# Editing a minibinder against a nucleoside triphosphate pyrophosphatase

The starting design was a helical minibinder of 74 residues, set against a nucleoside triphosphate pyrophosphatase from Actinomycetes.

Target sequence: MSRSLPLRLVLASASPARRKTLQAAGIEPDVLVSGVDESLVVTDRADELCLELARLKAQAVLARLRPAKDQRTLVIGCDSVLEFDGQVFGKPADPADAVGRWERMRGRSGVLHSGHCLVDVVAGRRAEAVASTTVHFAAASDDEIAAYVDTGEPLAVAGAFTIDGLGGPFVERIEGDPGTVVGLSLPLLRRLLTELDLRIIDLWTKVTPGGQGSGSSAAPKPVPEPGQRESAAESTEEQR

Starting binder: MTKFEKFKKFIEKIYDKNPNDVYAYIGVFALKQNIEEAFFKLYLMDEYEKVKGDKEEFLKYLDKVVELIKEKLQ

The predicted pose of the binder on its target:
């Protein structure tokens, strides 16, 4: 029986995809973004770059937190870069950049690196690492590239694609975990938590009728128990 | 130049460009040195806010930060 202080995870990233990855894994993060200028971090190595940026994001958020006396708080910074043809790529600058990247990537492969910096605020401890996944791109046609870039989806992500969205048809296969491609590796998060003497299951929110904030991605609101949707599951039973 | 002299010059550059970012970059440097974060988080933040608007006081603060880091590494 867990009677310890509630465990809070703060995601130091504006990425909806990273937040969704955590939510799908049963973890409801608090999102806090510092807006720190990342342009002064310079390195030629993709894995070092994304780790340094993950550290910076975590530290910038830590600078703004005040420790909660009755709540154990973890902060995770994440950053992702695509390594392709020996070059390092973040988010595309504009649609033309995204098109040009796809023209080079189609039919080839690159490596998605995602840096993770996990800090236990009260204990003053940290665990950090880089997860890397090889991505094999489809030989997308000019029309497919143009249509995909026109959706705007590639502009919001490192590497100019999503594996879990409209970009999915353009990823032939991967070697590594898919969360790394999305921006946060769940198996790496599990290992980093272990280094801090924590378990990933300690972050799971339980779904109960009382609604203790489990699964809630919005600000606390009056409990909508009158939402009487519980019979929806029974209506799906009519299929035969 | 020593790594601390390089660090100081780098932080001064950040201060001139955007003083609100200084604190985060100092924290990253300390983390890379494996210095306990709890020690630096509250002390450095409160002291920096007092001097952020005065470059001469900021420079004195930065010298003290370097000395504290050196002491932790001994």
């Amino acid at each position: 029986m867990s009677r310890s202080l509630p465990l809070r995870l703060v995601l130091a990233s504006a990425s909806p995809a990273r937040r969704k990855t955590l939510q799908a894994a049963g973890i409801e993060p608090d999102v806090l973004v510092s807006g720190v200028d990342e342009s002064l971090v310079v390195t030629d190595r993709a894995d070092e770059l994304c780790l340094e940026l993950a550290r910076l994001k975590a530290q910038a958020v830590l600078a703004r937190l005040r420790p909660a006396k009755d709540q154990r708080t973890l902060v995770i910074g994440c950053d992702s870069v695509l390594e392709f043809d020996g070059q390092v790529f973040g988010k595309p600058a504009d649609p033309a950049d995204a098109v040009g990247r796809w023209e080079r990537m189609r039919g080839r492969s690159g490596v998605l690196h995602s840096g993770h910096c996990l800090v236990d605020v009260v204990a003053g401890r940290r665990a950090e690492a880089v997860a890397s996944t090889t991505v094999h791109f489809a030989a997308a046609s000019d029309d497919e590239i143009a249509a995909y870039v026109d959706t705007g989806e590639p502009l919001a992500v490192a590497g100019a694609f999503t594996i879990d969205g409209l970009g999915g048809p353009f990823v032939e296969r991967i070697e590594g975990d898919p969360g790394t491609v999305v921006g946060l590796s769940l198996p790496l998060l599990r290992r980093l938590l272990t280094e801090l003497d924590l378990r990933i299951i300690d972050l799971w929110t339980k779904v109960t009728p009382g609604g203790q904030g489990s699964g809630s991605s919005a600000a606390p609101k009056p409990v909508p128990e009158p939402g009487q949707r519980e019979s929806a599951a029974e209506s799906t039973e009519e299929q035969r | 130049m020593t790594k601390f002299e390089k660090f100081k010059k780098f932080i001064e550059k950040i201060y001139d460009k955007n003083p609100n970012d200084v604190y985060a970059y100092i924290g990253v440097f300390a983390l890379k040195q494996n210095i306990e974060e709890a020690f630096f988080k509250l002390y450095l933040m409160d002291e920096y806010e007092k001097v952020k608007g005065d470059k001469e006081e900021f420079l004195k603060y930065l010298d003290k930060v370097v000395e504290l880091i050196k002491e932790k590494l001994q």

All structures and binding outcomes described here were computed, and none was measured.

The binder's second helix lay along a target helix, with Tyr23, Ala24 and Val28 covering the target's Arg55, Leu56, Gln59, Ala60 and Ala63, and Lys32 forming a salt bridge to target Glu52. On one side, binder Phe10, Ile14, Lys17, Asp21 and Tyr25 met the target loop running from Val36 to Leu40. Elsewhere, binder Leu31 and Asn34 hydrogen-bonded to target Arg126, while the third helix reached target Ala63, Arg66 and Val121.

Each step below was made on, and compared with, the best design so far, called the incumbent.

## 1. G27Y and V28L

The model suggested that G27Y with V28L left affinity far lower than before. In the binder's second helix, Gly27 had only grazed target Gln59, while Val28 rested on target Arg55, Leu56 and Gln59. The variant could not be placed reliably. Added bulk may have forced the helices apart, though neither edit could be blamed alone.

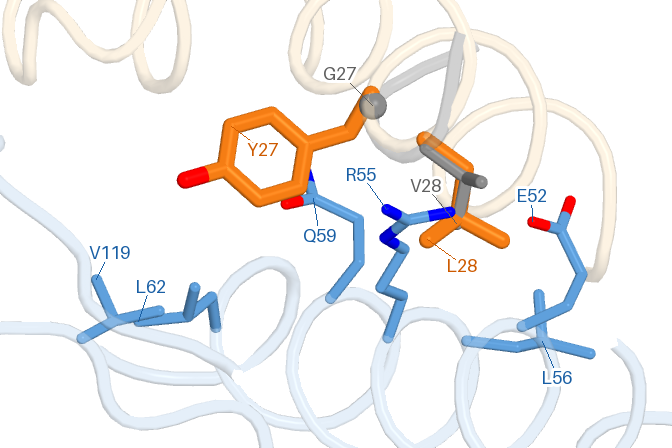
G27Y and V28L overlaid on the incumbent's pose near target Arg55, Leu56 and Gln59, with old side chains gray, new ones orange and target residues blue. Only one of the repeated predictions is pictured each time, with dashes for its possible hydrogen bonds; the text goes by what most predictions agree on, which may be fewer bonds.

## 2. G27H and K32Y

G27H with K32Y was a large predicted regression, with no dependable pose. Histidine put a ring where the binder had no side chain, and tyrosine removed the positive charge that had paired with target Glu52. Crowding, the missing salt bridge or both could have been responsible.

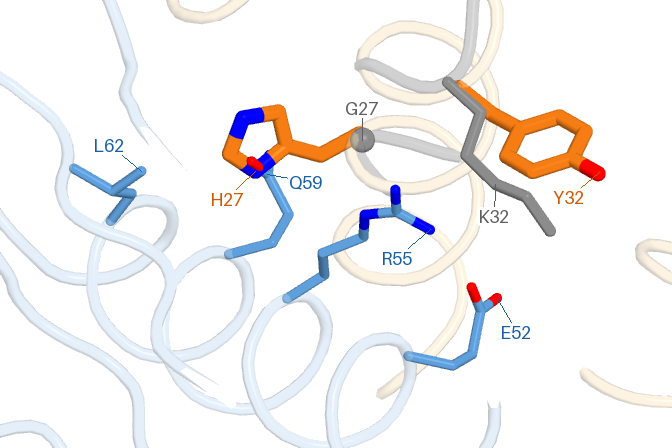
G27H and K32Y overlaid on the incumbent's pose beside target Glu52, Arg55, Gln59 and Leu62.

## 3. E37Q and K41R

With E37Q and K41R, the binder was predicted to bind about as strongly as the incumbent. Its loop residue Glu37 had brushed target Gln59, Leu62, Val119 and Gly124, whereas glutamine made no lasting contact. In the third helix, Arg41 leaned on target Leu62 instead of Val121, and binder Lys17 separately gained a hydrogen bond to target Ser39. These exchanges apparently balanced, and the edits were not kept.

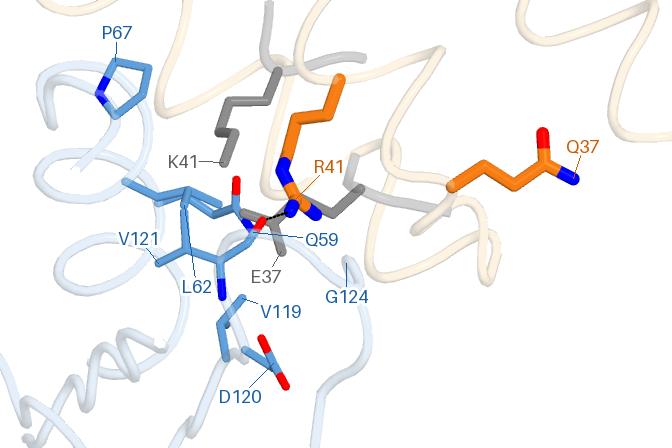
E37Q and K41R with target Gln59, Leu62, Val119, Val121 and Gly124.

## 4. K13W and D21W

Modelled affinity fell with K13W and D21W, and the binder's placement became uncertain. Lys13, in its first helix, had no persistent partner. Its Asp21, however, had touched target Val36 and hydrogen-bonded to the backbone of target Asp37, despite their like charges. Tryptophan's bulky side chain cannot accept that bond, making D21W the likelier cause, although it was not tested alone.

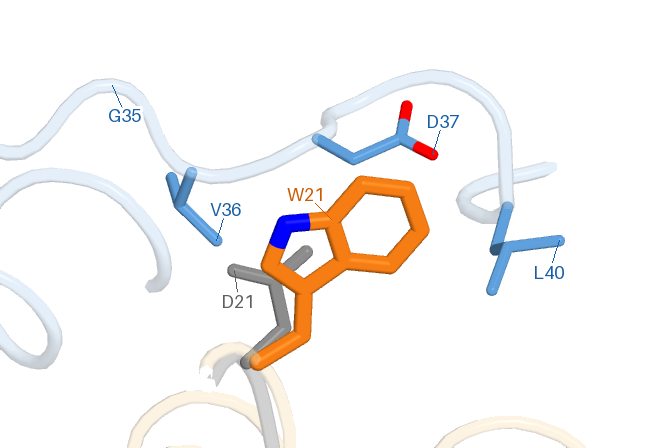
D21W overlaid on the incumbent's pose near target Gly35, Val36, Asp37 and Leu40.

## 5. L31D

L31D marked a steep computed decline from the incumbent. Leu31, late in the binder's second helix, had lain against target Arg126 and hydrogen-bonded to it through the backbone. Aspartate might seem a natural partner for arginine, but it gave no trustworthy pose. Arginine also has a hydrocarbon stem, which leucine probably covered better than a short, charged group could.

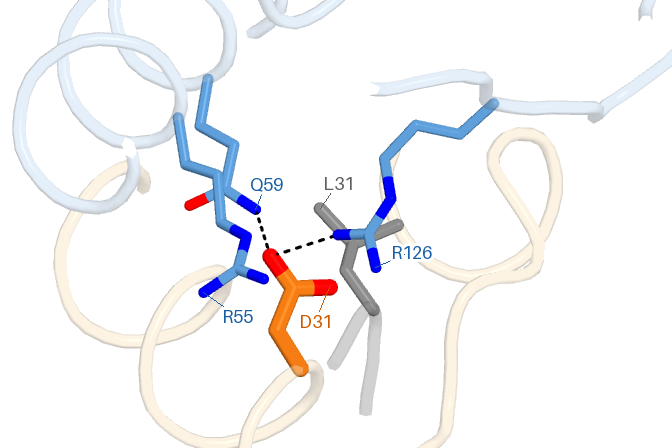
L31D beside target Arg55, Gln59 and Arg126.

## 6. E12L and K41L

The binder carrying E12L and K41L was expected to bind about as well as the incumbent. Position 12, in its first helix, had no steady contact either way. Leu41 gave up target Val121 and only skimmed target Gln59. Binder Glu36 picked up target Arg125 and Arg126, and binder Ala38 reached Val121, but binder Ala24 and Lys32 lost their packing against target Gln59 and Glu52, respectively. Gains seemed to offset losses, and the incumbent stayed.

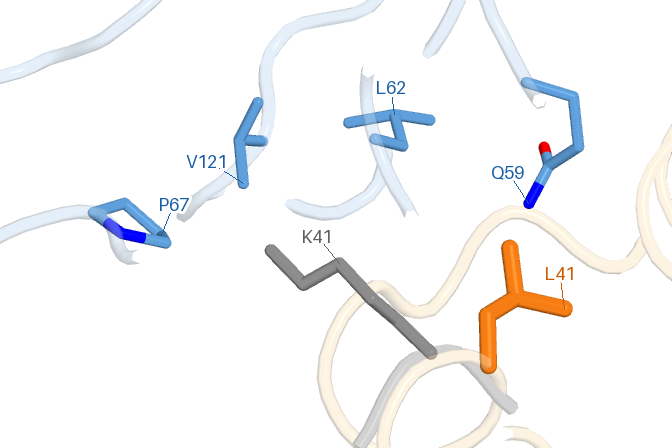
K41L among target Gln59, Leu62, Pro67 and Val121.

## 7. G27N

The model put affinity far lower after G27N and offered no reliable pose. This step isolated binder position 27, where glycine had just reached target Gln59. Even a modest polar side chain was poorly tolerated, suggesting that the site had little spare room. That reading also fitted the earlier tyrosine and histidine variants.

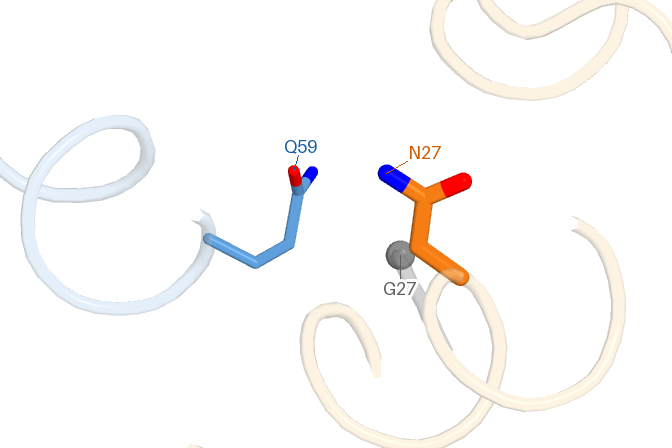
G27N next to target Gln59.

## 8. L31Q

L31Q was a large predicted setback, and the complex could not be modelled with confidence. Glutamine is neutral and longer than aspartate, so negative charge alone could not explain both results at binder position 31. Their shared problem was more likely the loss of a hydrophobic surface against target Arg126.

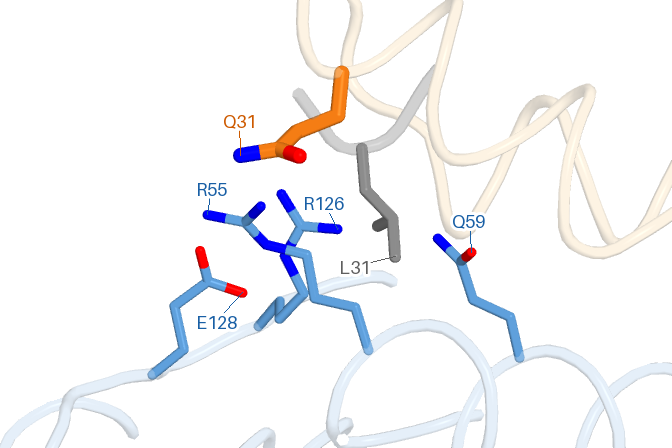
L31Q with target Arg55, Gln59, Arg126 and Glu128.

## 9. E36L and A38Y

With E36L and A38Y, the binder was predicted to bind more strongly than the incumbent. Its loop residue Glu36 had scarcely reached target Gly124, whereas leucine lay along the target strand at Gly124, Arg125 and Arg126. In the binder's third helix, Ala38 had made only glancing contact with target Val122 and Gly124. Tyrosine settled against target Pro67 and Val121 and hydrogen-bonded to the backbone of target Leu65.

Binder Lys17 also gained target Ser39 and Leu40, and binder Lys32 gained target Arg55, while binder Ala24 lost target Gln59. Both new side chains plausibly covered underused surface, though their contributions could not be separated. Both were carried forward.

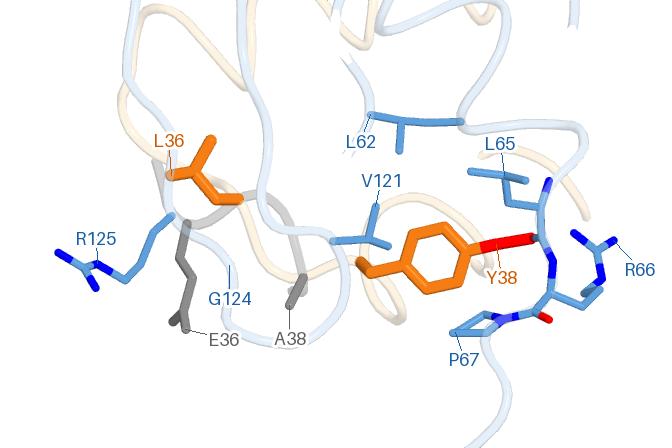
E36L and A38Y with target Leu65, Pro67, Val121, Gly124 and Arg125.

## 10. Y23M and A24Y

The model suggested that Y23M with A24Y lowered affinity sharply, leaving the pose in doubt. These second-helix positions of the binder had rested on target Ala63 and Ala60, respectively. Facing alanines let helices approach closely, so a tyrosine at position 24 may have acted as a wedge. The methionine's effect remained unknown.

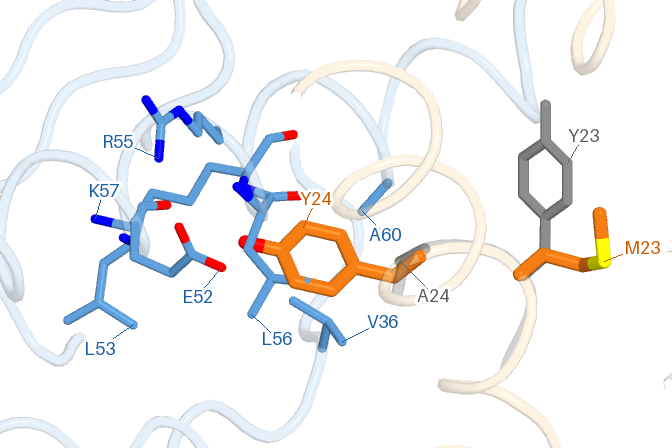
Y23M and A24Y overlaid on the incumbent's pose near target Val36, Leu56, Lys57 and Ala60.

## 11. L36F

L36F was a predicted regression from the incumbent. Phenylalanine in the binder's loop met the same target residues as leucine, Gly124, Arg125 and Arg126, so the contacts did not explain the decline. A rigid, flat ring may simply have followed the strand less well than an aliphatic chain.

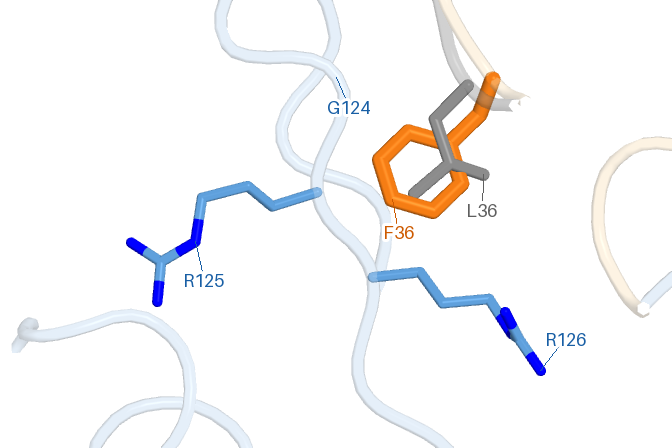
L36F against target Gly124, Arg125 and Arg126.

## 12. Y23I and D54S

The binder with Y23I and D54S was computed to bind far more strongly than the incumbent. Its Ile23 kept the contact with target Ala63, while its loop position 54 had no stable target contact before or after. Binder Tyr38 gained target Val122 and a hydrogen bond to the backbone of target Pro67, and the charge of binder Asp21 no longer sat close to that of target Asp37. Binder Lys17 and Leu31 lost their packing against target Leu40 and Gln59, respectively.

A compact hydrophobic residue at position 23 may have let the binder seat better, but an indirect effect of D54S could not be excluded. Both edits joined the incumbent.

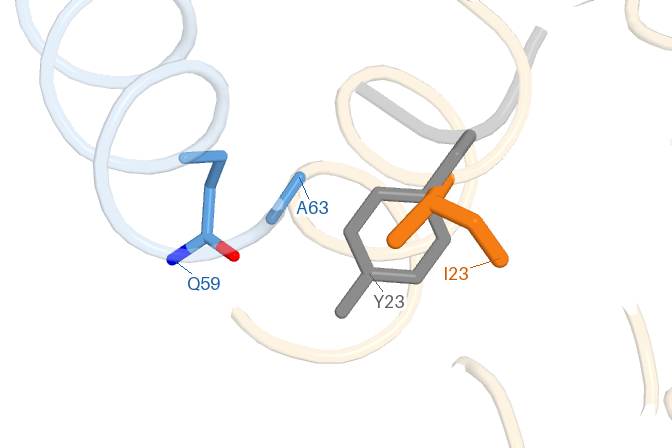
Y23I beside target Gln59 and Ala63.

## 13. F39D

Modelled affinity was far higher after F39D. Phe39, in the binder's third helix, had leaned on Lys69 in a target loop, and aspartate turned that contact into a salt bridge. Binder Ala24 regained target Gln59, binder Tyr38 reached target Arg66, and binder Lys41 hydrogen-bonded to the backbone of target Leu62. An opposite charge appeared to suit Lys69 much better than an aromatic ring, and the edit was kept.

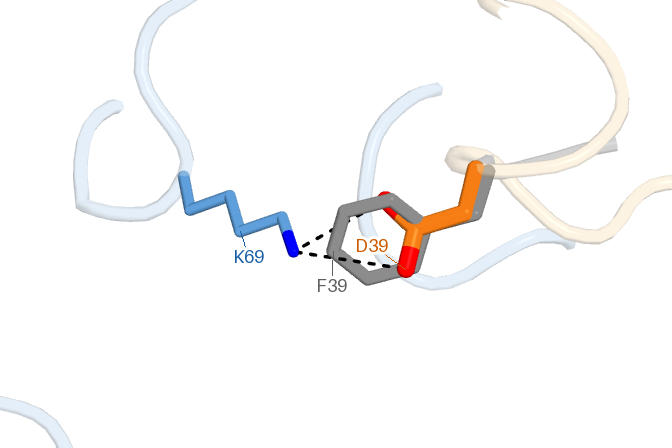
F39D next to target Lys69.

## 14. I23W and M45K

I23W with M45K fell behind the incumbent in predicted binding. Both binder positions still touched target Ala63, but Lys45 lost methionine's contact with target Arg66. The additional contacts that binder Ala24, Tyr38 and Lys41 had gained in the previous step disappeared, with Lys41 bonding to target Gln59 instead. A positive charge near Arg66 or a large ring back at position 23 could each have disturbed the fit.

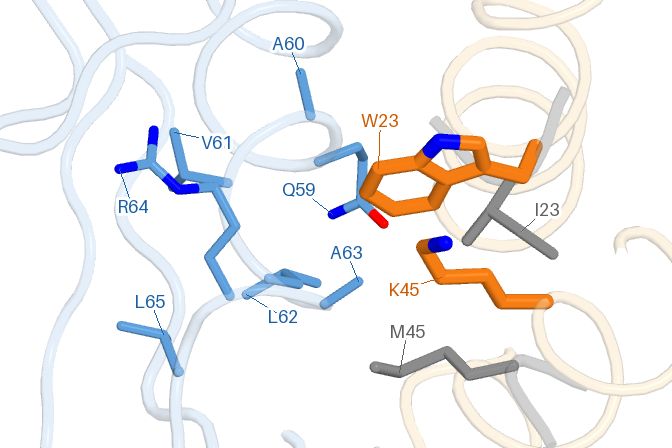
I23W and M45K along the target segment from Gln59 to Leu65.

## 15. L36M

With L36M, the binder was expected to bind about as strongly as the incumbent. Methionine preserved the loop's contacts with target Gly124, Arg125 and Arg126. Flexible and hydrophobic, it probably adapted to the strand more readily than phenylalanine had. Leucine stayed in place.

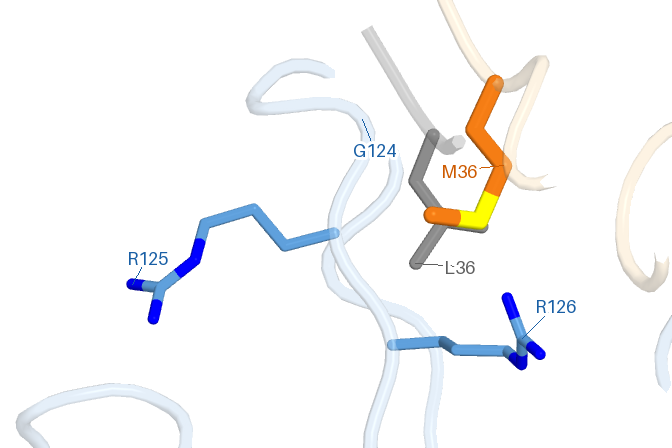
L36M against target Gly124, Arg125 and Arg126.

## 16. G27R and L42I

The model indicated that G27R with L42I left affinity far lower, with no credible pose. Binder Leu42, in the third helix, had rested on target Arg66, and isoleucine's different branching may have mattered. The stronger suspect was the long arginine replacing glycine beside target Gln59, since asparagine alone had been so costly there.

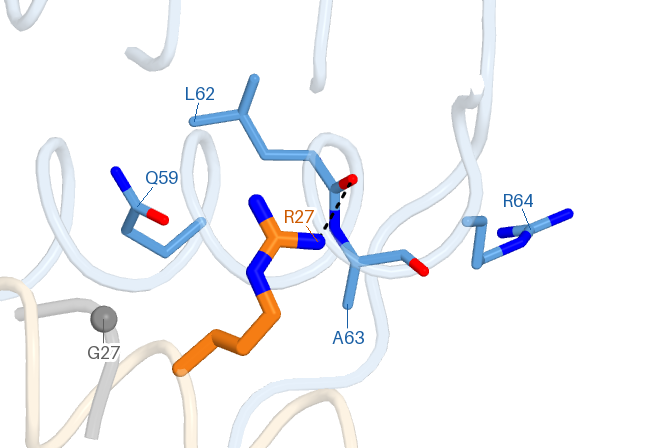
G27R near target Gln59, Leu62, Ala63 and Arg64.

## The resulting design

The best design overall came from step 13. It carried Y23I, E36L, A38Y, F39D and D54S, and its predicted binding was far better than that of the start, with a confidently modelled interface.

Final binder: MTKFEKFKKFIEKIYDKNPNDVIAYIGVFALKQNILEYDFKLYLMDEYEKVKGSKEEFLKYLDKVVELIKEKLQ

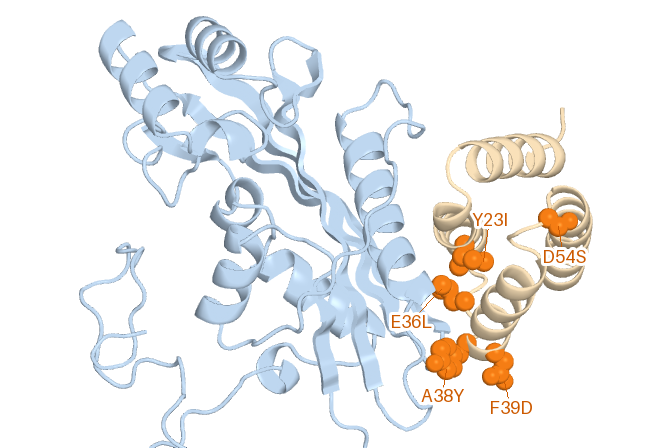
The whole final complex, with the target pale blue, the binder pale orange and side chains that differ from the start as orange spheres.

## What this target wants from a binder

The predictions favored a close fit between the binder's second helix and the target helix, with Gly27 left bare and compact side chains at Ile23, Ala24 and Val28. They also favored hydrophobic Leu31 against target Arg126. Around this core, the best design retained binder Phe10 and Ile14 on target Leu40, binder Lys17, Asp21 and Tyr25 at target Asp37, and binder Lys32 opposite target Glu52, though none of these flanking residues was tested alone.

In the binder's loop and third helix, the predictions favored leucine or methionine at position 36 along the target strand, tyrosine at 38 against target Pro67 and Val121, and aspartate at 39 facing target Lys69. Binder Leu42, Met45 and Asp46 gave target Arg66 both hydrophobic cover and an opposite charge.

The clearest things to avoid in the binder were a larger residue at position 27, a polar replacement at 31 and, less severely, an aromatic ring at 36. Paired edits also cautioned, less conclusively, against extra bulk at positions 21, 23, 24 and 28, removing the charge at 32, and adding a positive charge at 45.